Student: What surface does this minibinder cover on its target, the DUF721 domain-containing protein from a Saprospiraceae bacterium?

The target sequence is: MRKSNDQTLKDVLKEFVEQKKFKTRLSAKKLEALWHELFGALAGQYTEKVVYYNEIMTVHLSSSSLRKELMLNKPLILTQLNSRLKDQQVRDIEFR

The starting binder is: SEKELEKKYLKMLAGIAIRLIGENADKIENGKGLSEEEIKKAIKHIIIAAKALEKILKRLKELN

Modelled complex:
Amino acid sequence: MRKSNDQTLKDVLKEFVEQKKFKTRLSAKKLEALWHELFGALAGQYTEKVVYYNEIMTVHLSSSSLRKELMLNKPLILTQLNSRLKDQQVRDIEFR
Amino acid sequence: SEKELEKKYLKMLAGIAIRLIGENADKIENGKGLSEEEIKKAIKHIIIAAKALEKILKRLKELN
Repeated sequence: MRKSNDQTLKDVLKEFVEQKKFKTRLSAKKLEALWHELFGALAGQYTEKVVYYNEIMTVHLSSSSLRKELMLNKPLILTQLNSRLKDQQVRDIEFR
Repeated sequence: SEKELEKKYLKMLAGIAIRLIGENADKIENGKGLSEEEIKKAIKHIIIAAKALEKILKRLKELN
């Protein structure tokens, strides 16, 4: 009877997908906390959300002048972020 | 060097603080239809940025 093997495989794949989703959300939460540590009160009121996917960090901002200033300083921001990270690296950062 | 990198970082933060002060001041001066709460929020943001700028400038002075 092959039903139990198919169901077990389905359960394993479902658990893997849920663990990956959880790790992605945890990484985004860690990066959001680091973002606020680096920029503190200057960015806190203007940061709508931080997402992380495929090694790209995306920061959504409600201020166009803050967005422009951060875009001009992207290499420095990446250096500051990555210097604070032990086991992961942000390959790129986007400001939306 | 680590000191030079910190100086560049602090200069960036100072620039951000100055721009946010200007943006919120412009809202107060030129924003039409702002509620009393929106004006209070803009003032609060200026105060927050000014306090951050003071700390940034003090740290820059220490590094020089």

Tutor: Its two helices lie across a mostly helical patch, where the target's hydrophobic L38, F39, L42, L66, L76 and I77 sit alongside Q45, Y46, S65, E69 and Q80. Every structure here is predicted, and every verdict on binding is inferred from those structures without any measurement.

Student: What happens with L20->W? That leucine, in the binder's first helix, rests against target L42 and Y46.

Tutor: The variant underperforms the starting design by a wide margin in silico. It cannot be placed on the target with confidence, so there are no new contacts to interpret. Tryptophan is probably too bulky for the space leucine fills.

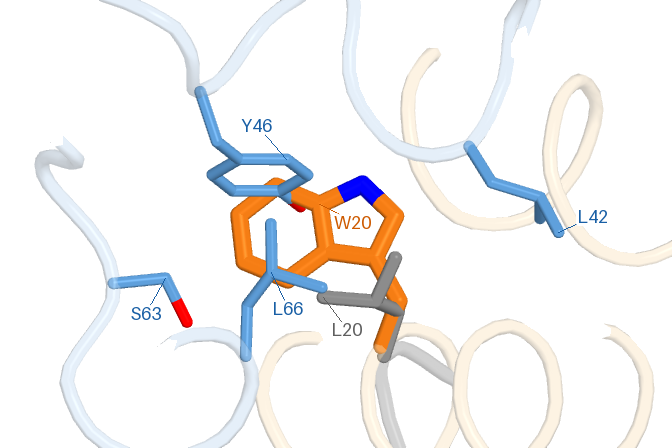
L20->W is overlaid on the starting pose near target L42, Y46, S63 and L66, with the old side chain gray, the new one orange and target residues blue. In every panel, a dashed line is a polar contact in that particular model; only those that persist from model to model count as bonds in the text.

Student: And L13->Q, where the first helix meets target F39 and L42?

Tutor: It performs about the same, so the starting design remains the current lead. Glutamine keeps both contacts and adds a hydrogen bond to the backbone of target L38. That bond may just offset the cost of moving a polar group out of water.

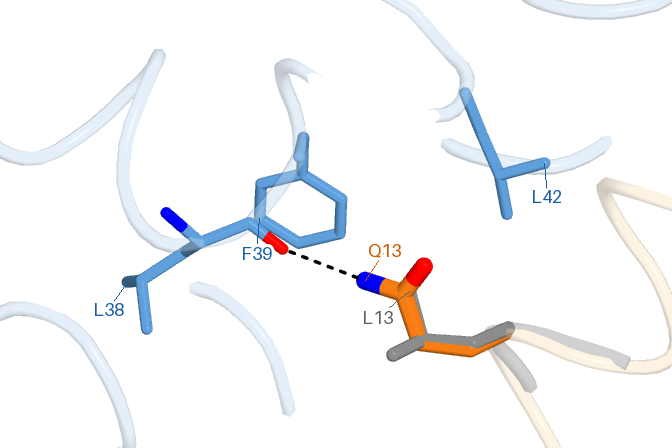
L13->Q is shown with target L38, F39 and L42.

Student: On the second helix, binder H45 touches target Q45 and hydrogen-bonds to target Y46. What does H45->R do?

Tutor: It outperforms the start in silico and becomes the current lead. The roles swap: arginine hydrogen-bonds to target Q45 and lies against Y46, while binder I48 loses contact with target A41. A long, flexible side chain with a polar tip may suit this pairing of an amide and an aromatic ring.

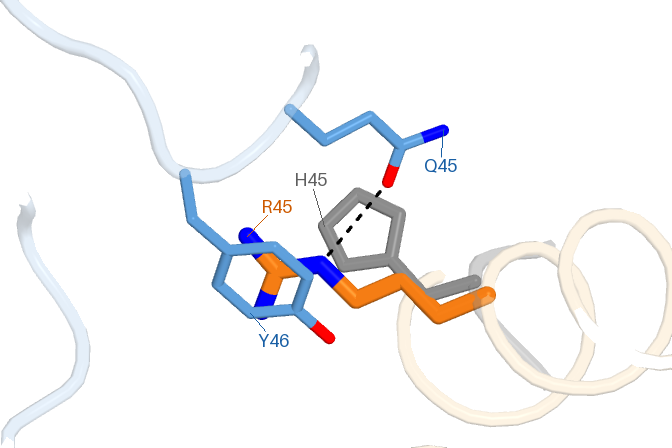
H45->R appears beside target Q45 and Y46.

Student: Its binder neighbour K44 has no lasting contact with the target. How does K44->S fare?

Tutor: The result is level with the current lead, and the replacement is dropped. Serine finds no steady partner either, which likely explains the indifference.

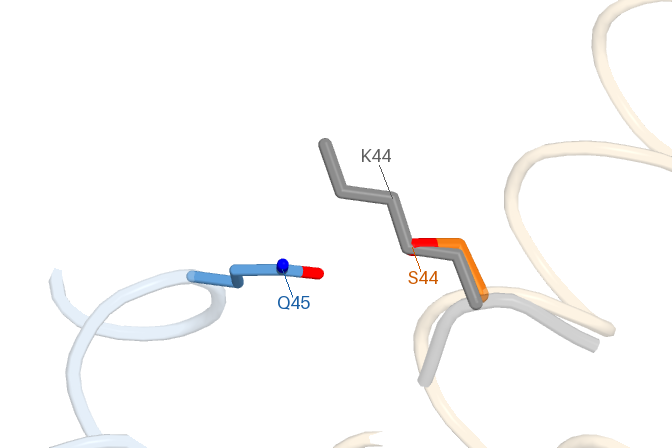
K44->S is drawn with target Q45.

Student: What about M12->Q? This first-helix methionine reaches target F39, N73, L76 and I77.

Tutor: That variant underperforms in silico. Glutamine still meets target L76 and I77 but loses F39 and N73. Although similar in length to methionine, it ends in an amide, which probably fits this largely oily site less well.

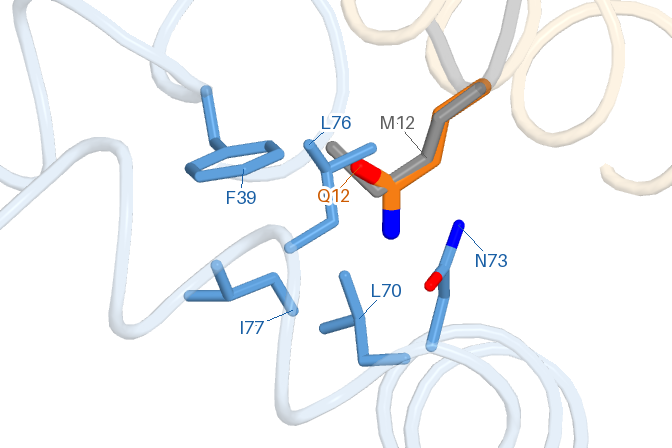
M12->Q is shown among target F39, L70, N73, L76 and I77.

Student: Binder Y9, a turn earlier, leans on target L38 and Q80 and hydrogen-bonds to the L38 backbone. What follows from Y9->A?

Tutor: It underperforms heavily in silico. Alanine only grazes target L76 and Q80. Both the ring and the hydrogen bond are gone, so this variant alone cannot say which loss matters.

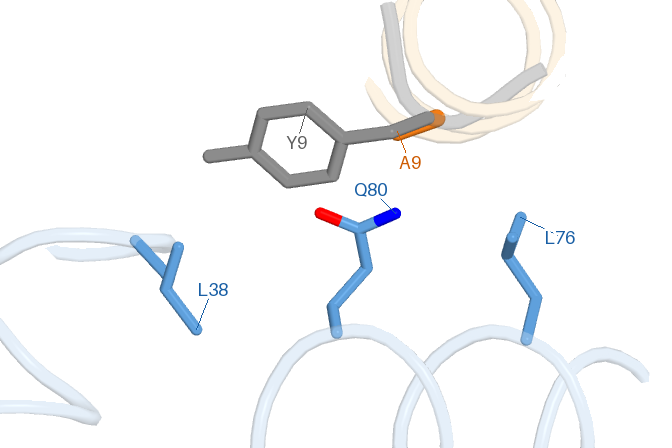
Y9->A is pictured with target L38, L76 and Q80.

Student: And Y9->F, at that same contact with target L38 and Q80?

Tutor: This one outperforms the current lead in silico, so F9 is carried forward with R45. Phenylalanine gives up the hydrogen bond and nestles against target L38, F39 and Q80. Elsewhere, binder L5 gains target Q80 and binder I48 gains target A41 and Q45, while binder I16 and L20 lose target L42. Taken with the alanine result, this suggests that the ring is what counts. A partly buried hydroxyl can cost more in lost water contacts than its hydrogen bond repays.

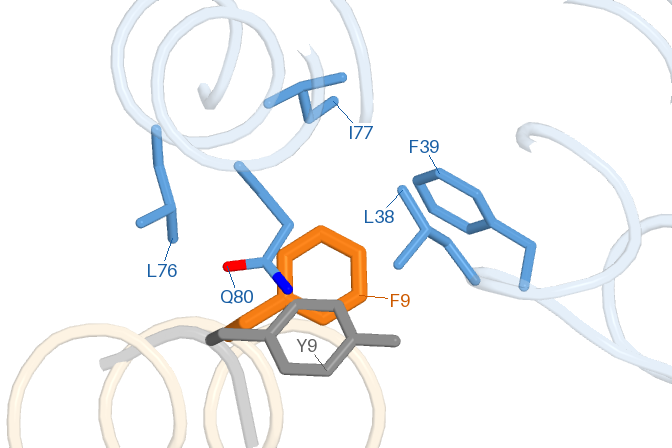
Y9->F is shown with target L38, F39, L76, I77 and Q80.

Student: What does I47->K change? The isoleucine sits on the second helix without a steady target partner.

Tutor: Very little: it ties in silico and is not kept. Lysine makes no lasting contact either. Binder E23 loses its hydrogen bond to target S65, apparently at little cost.

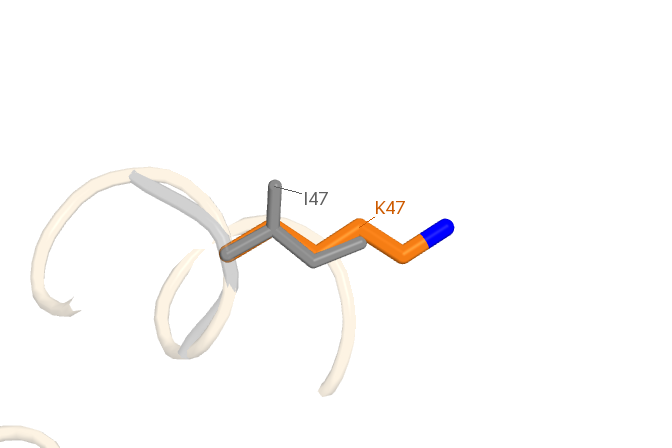
I47->K is shown with no target residue near enough to draw.

Student: How about G15->R/E37->K, one on each binder helix? Neither original residue holds a target contact.

Tutor: The pair roughly matches the current lead, which stays. Binder R15 lies against target E69 and forms a salt bridge with it, while K37 remains unengaged. The first helix gains contacts with target F39 and L42, and the second loses some with target Q45. These shifts may cancel, or the salt bridge may be worth little in competition with water.

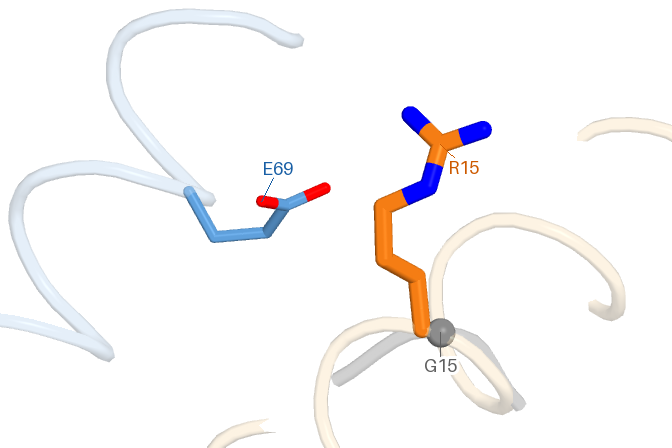
G15->R is drawn beside target E69.

Student: On the second helix, K44 just brushes target Q45, and I48 sits against target A41 and Q45. What comes of K44->R/I48->F?

Tutor: In silico, the variant underperforms. Binder R44 has no stable contact, and F48 meets target A41 and L42, leaving Q45. The ring may fit awkwardly there, but neither replacement is tested alone.

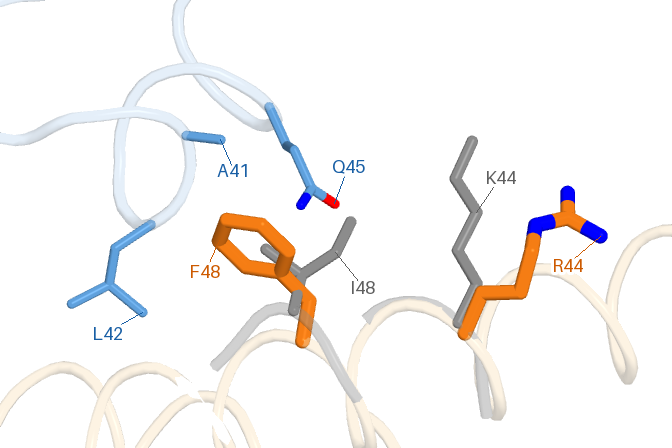
K44->R/I48->F is shown with target A41, L42 and Q45.

Student: And L5->E/I48->K? L5, early in the first helix, touches target T79 and Q80, and I48 again starts against target A41 and Q45.

Tutor: This pair also underperforms in silico. Binder E5 only skims target L76, T79 and Q80, and K48 keeps target Q45 but loses A41. Binder R45 also loses a hydrogen bond to the backbone of target Q45. Trading hydrophobic contacts for charges plausibly loosens the interface, though the blame cannot be divided.

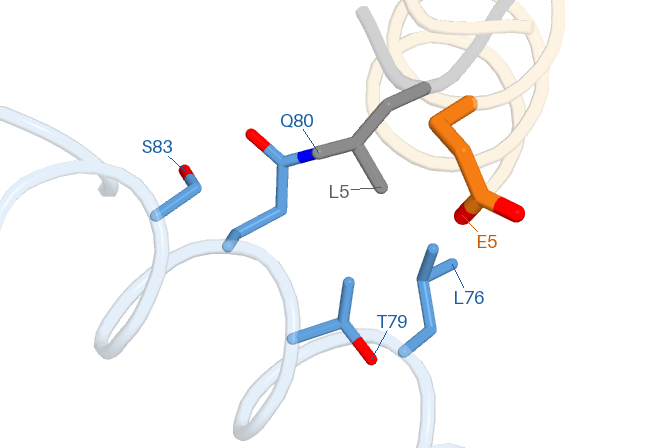
L5->E appears with target L76, T79, Q80 and S83.

Student: What does E37->K do alone, given that binder E37 has no regular partner on the target?

Tutor: It comes out even and is left behind. Lysine also stays out of the interface, so the charge here seems to matter little.

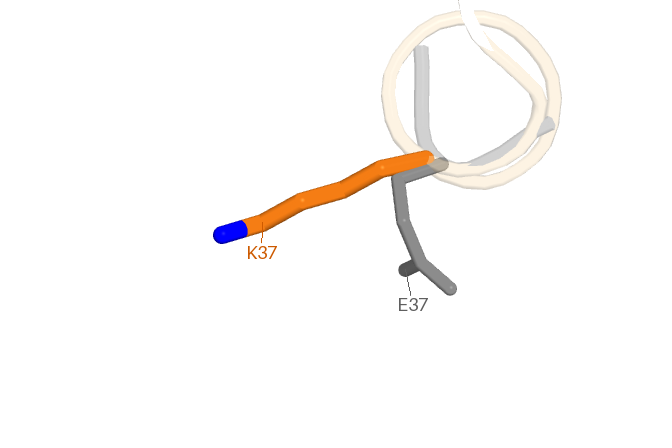
E37->K is pictured with no target residue in drawing range.

Student: And E54->K, farther along the second helix and likewise without a steady contact?

Tutor: There is no appreciable change in silico, and the current lead stands. The lysine picks up no partner, presumably because it is too far from the target.

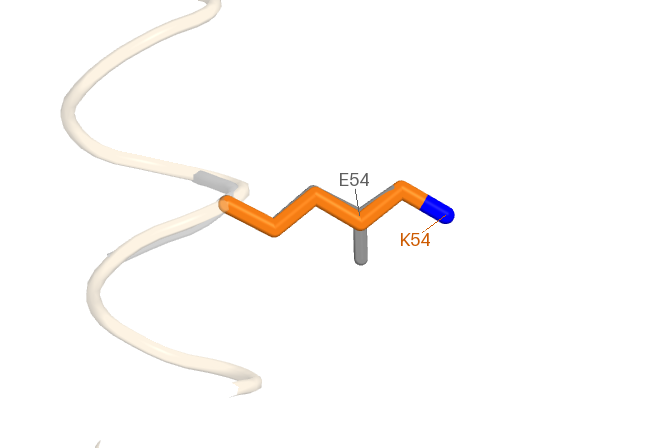
E54->K is shown without target residues, as none lies close enough.

Student: Binder R19, in the first helix, lies against target E69 and forms a salt bridge with it, while I39 in the second has no lasting contact. What happens with R19->V/I39->K?

Tutor: The variant outperforms the current lead in silico, and both replacements are carried forward. V19 fits against target S65 and E69, while K39 makes no steady contact. Binder I16 and L20 regain target L42, and binder E23 loses its bond to target S65. Compact valine may let the helix settle more snugly, but lysine could also help by making the binder's surface more polar, so the credit belongs to the pair.

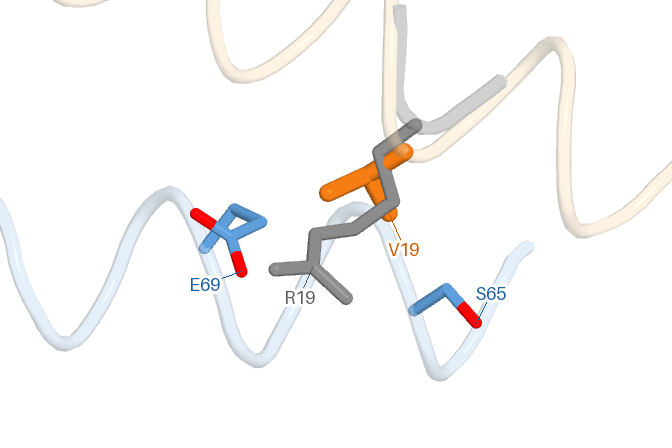
R19->V is drawn with target S65 and E69.

Student: What about F9->Y/V19->R? At present F9 touches target L38, F39 and Q80, and V19 touches target S65 and E69.

Tutor: It underperforms by a large margin in silico. Tyrosine recovers the hydrogen bond to the backbone of target L38 but loses F39, and arginine recovers the salt bridge with target E69 but loses S65. Nonpolar packing seems preferable to these polar bonds. That agrees with the earlier Y9->F result, although arginine's share remains uncertain.

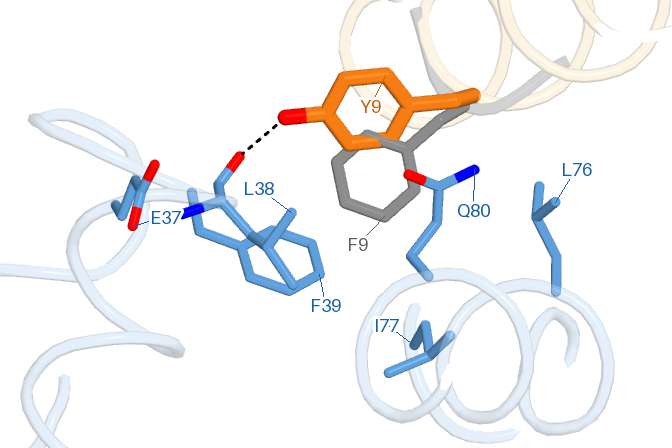
F9->Y is shown with target L38, F39, L76, I77 and Q80.

Student: How does L5->R fare, replacing the leucine that rests on target T79 and Q80?

Tutor: It is on a par with the current lead and is not adopted. Arginine exchanges that packing for a hydrogen bond to target Q80, apparently a fair trade at this end of the helix.

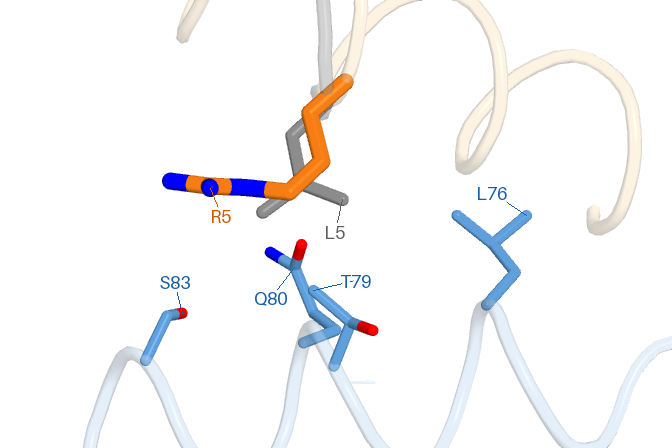
L5->R appears near target L76, T79, Q80 and S83.

Student: And L20->Y, where the leucine lies against target L42 and Y46?

Tutor: The variant underperforms severely in silico. As with tryptophan, no reliable placement emerges, so contacts cannot explain the result. The two outcomes suggest that this site has no room for a large aromatic ring.

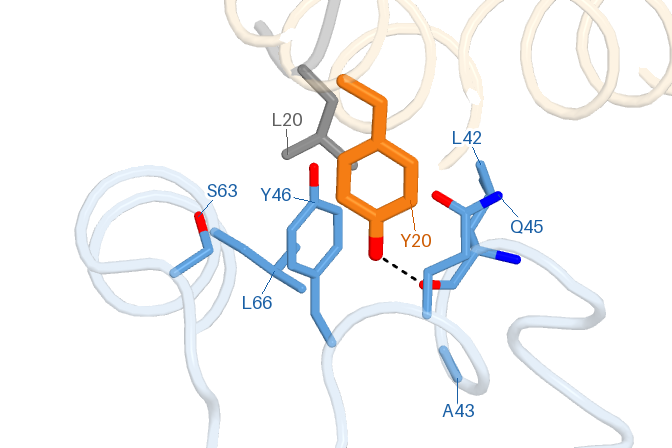
L20->Y is overlaid on the current lead's pose, with target residues including L42, Y46, S63 and L66.

Student: Which design comes out best overall?

Tutor: The one carrying Y9->F/R19->V/I39->K/H45->R. It far outperforms the start in silico, and its interface is predicted with confidence.

Its sequence is: SEKELEKKFLKMLAGIAIVLIGENADKIENGKGLSEEEKKKAIKRIIIAAKALEKILKRLKELN

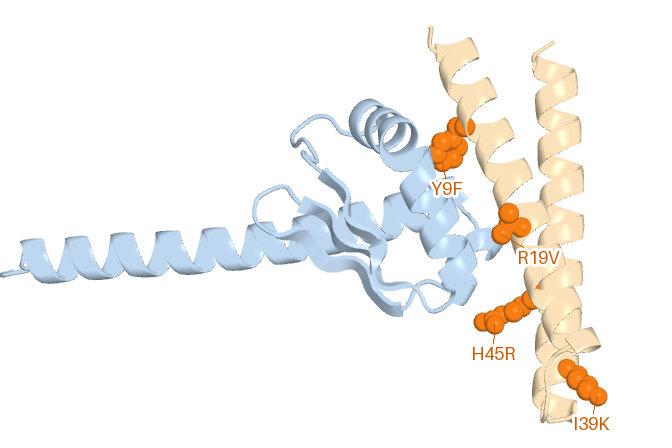
The whole final complex shows the target in pale blue and the binder in pale orange, with side chains that differ from the start as orange spheres.

Student: So what does this target want from a binder?

Tutor: The predictions favor a hydrophobic stripe along the first helix. At binder position 9 they prefer an aromatic ring without a hydroxyl, against target L38, F39 and Q80. At 12 they prefer methionine to glutamine, reaching target F39, N73, L76 and I77, and at 20 they prefer leucine, against target L42 and Y46. Binder L13, I16 and A17 also gather around target L42, though position 13 tolerates glutamine. Valine at 19 is favored in combination with lysine at 39.

On the second helix, arginine is preferred to histidine at 45, next to target Q45 and Y46, while binder I48 and A52 cover target A41 and L42. Binder E23 and N24 supply hydrogen bonds to target S63 and Y46, though neither is varied.

The predictions argue against large aromatics at 20, shrinking 9 to alanine and putting an amide at 12. They argue more tentatively against phenylalanine or lysine at 48, since both occur only in pairs. Single replacements outside the interface make little difference, and an added hydrogen bond or salt bridge is no guarantee of stronger predicted binding, especially when it costs close nonpolar packing.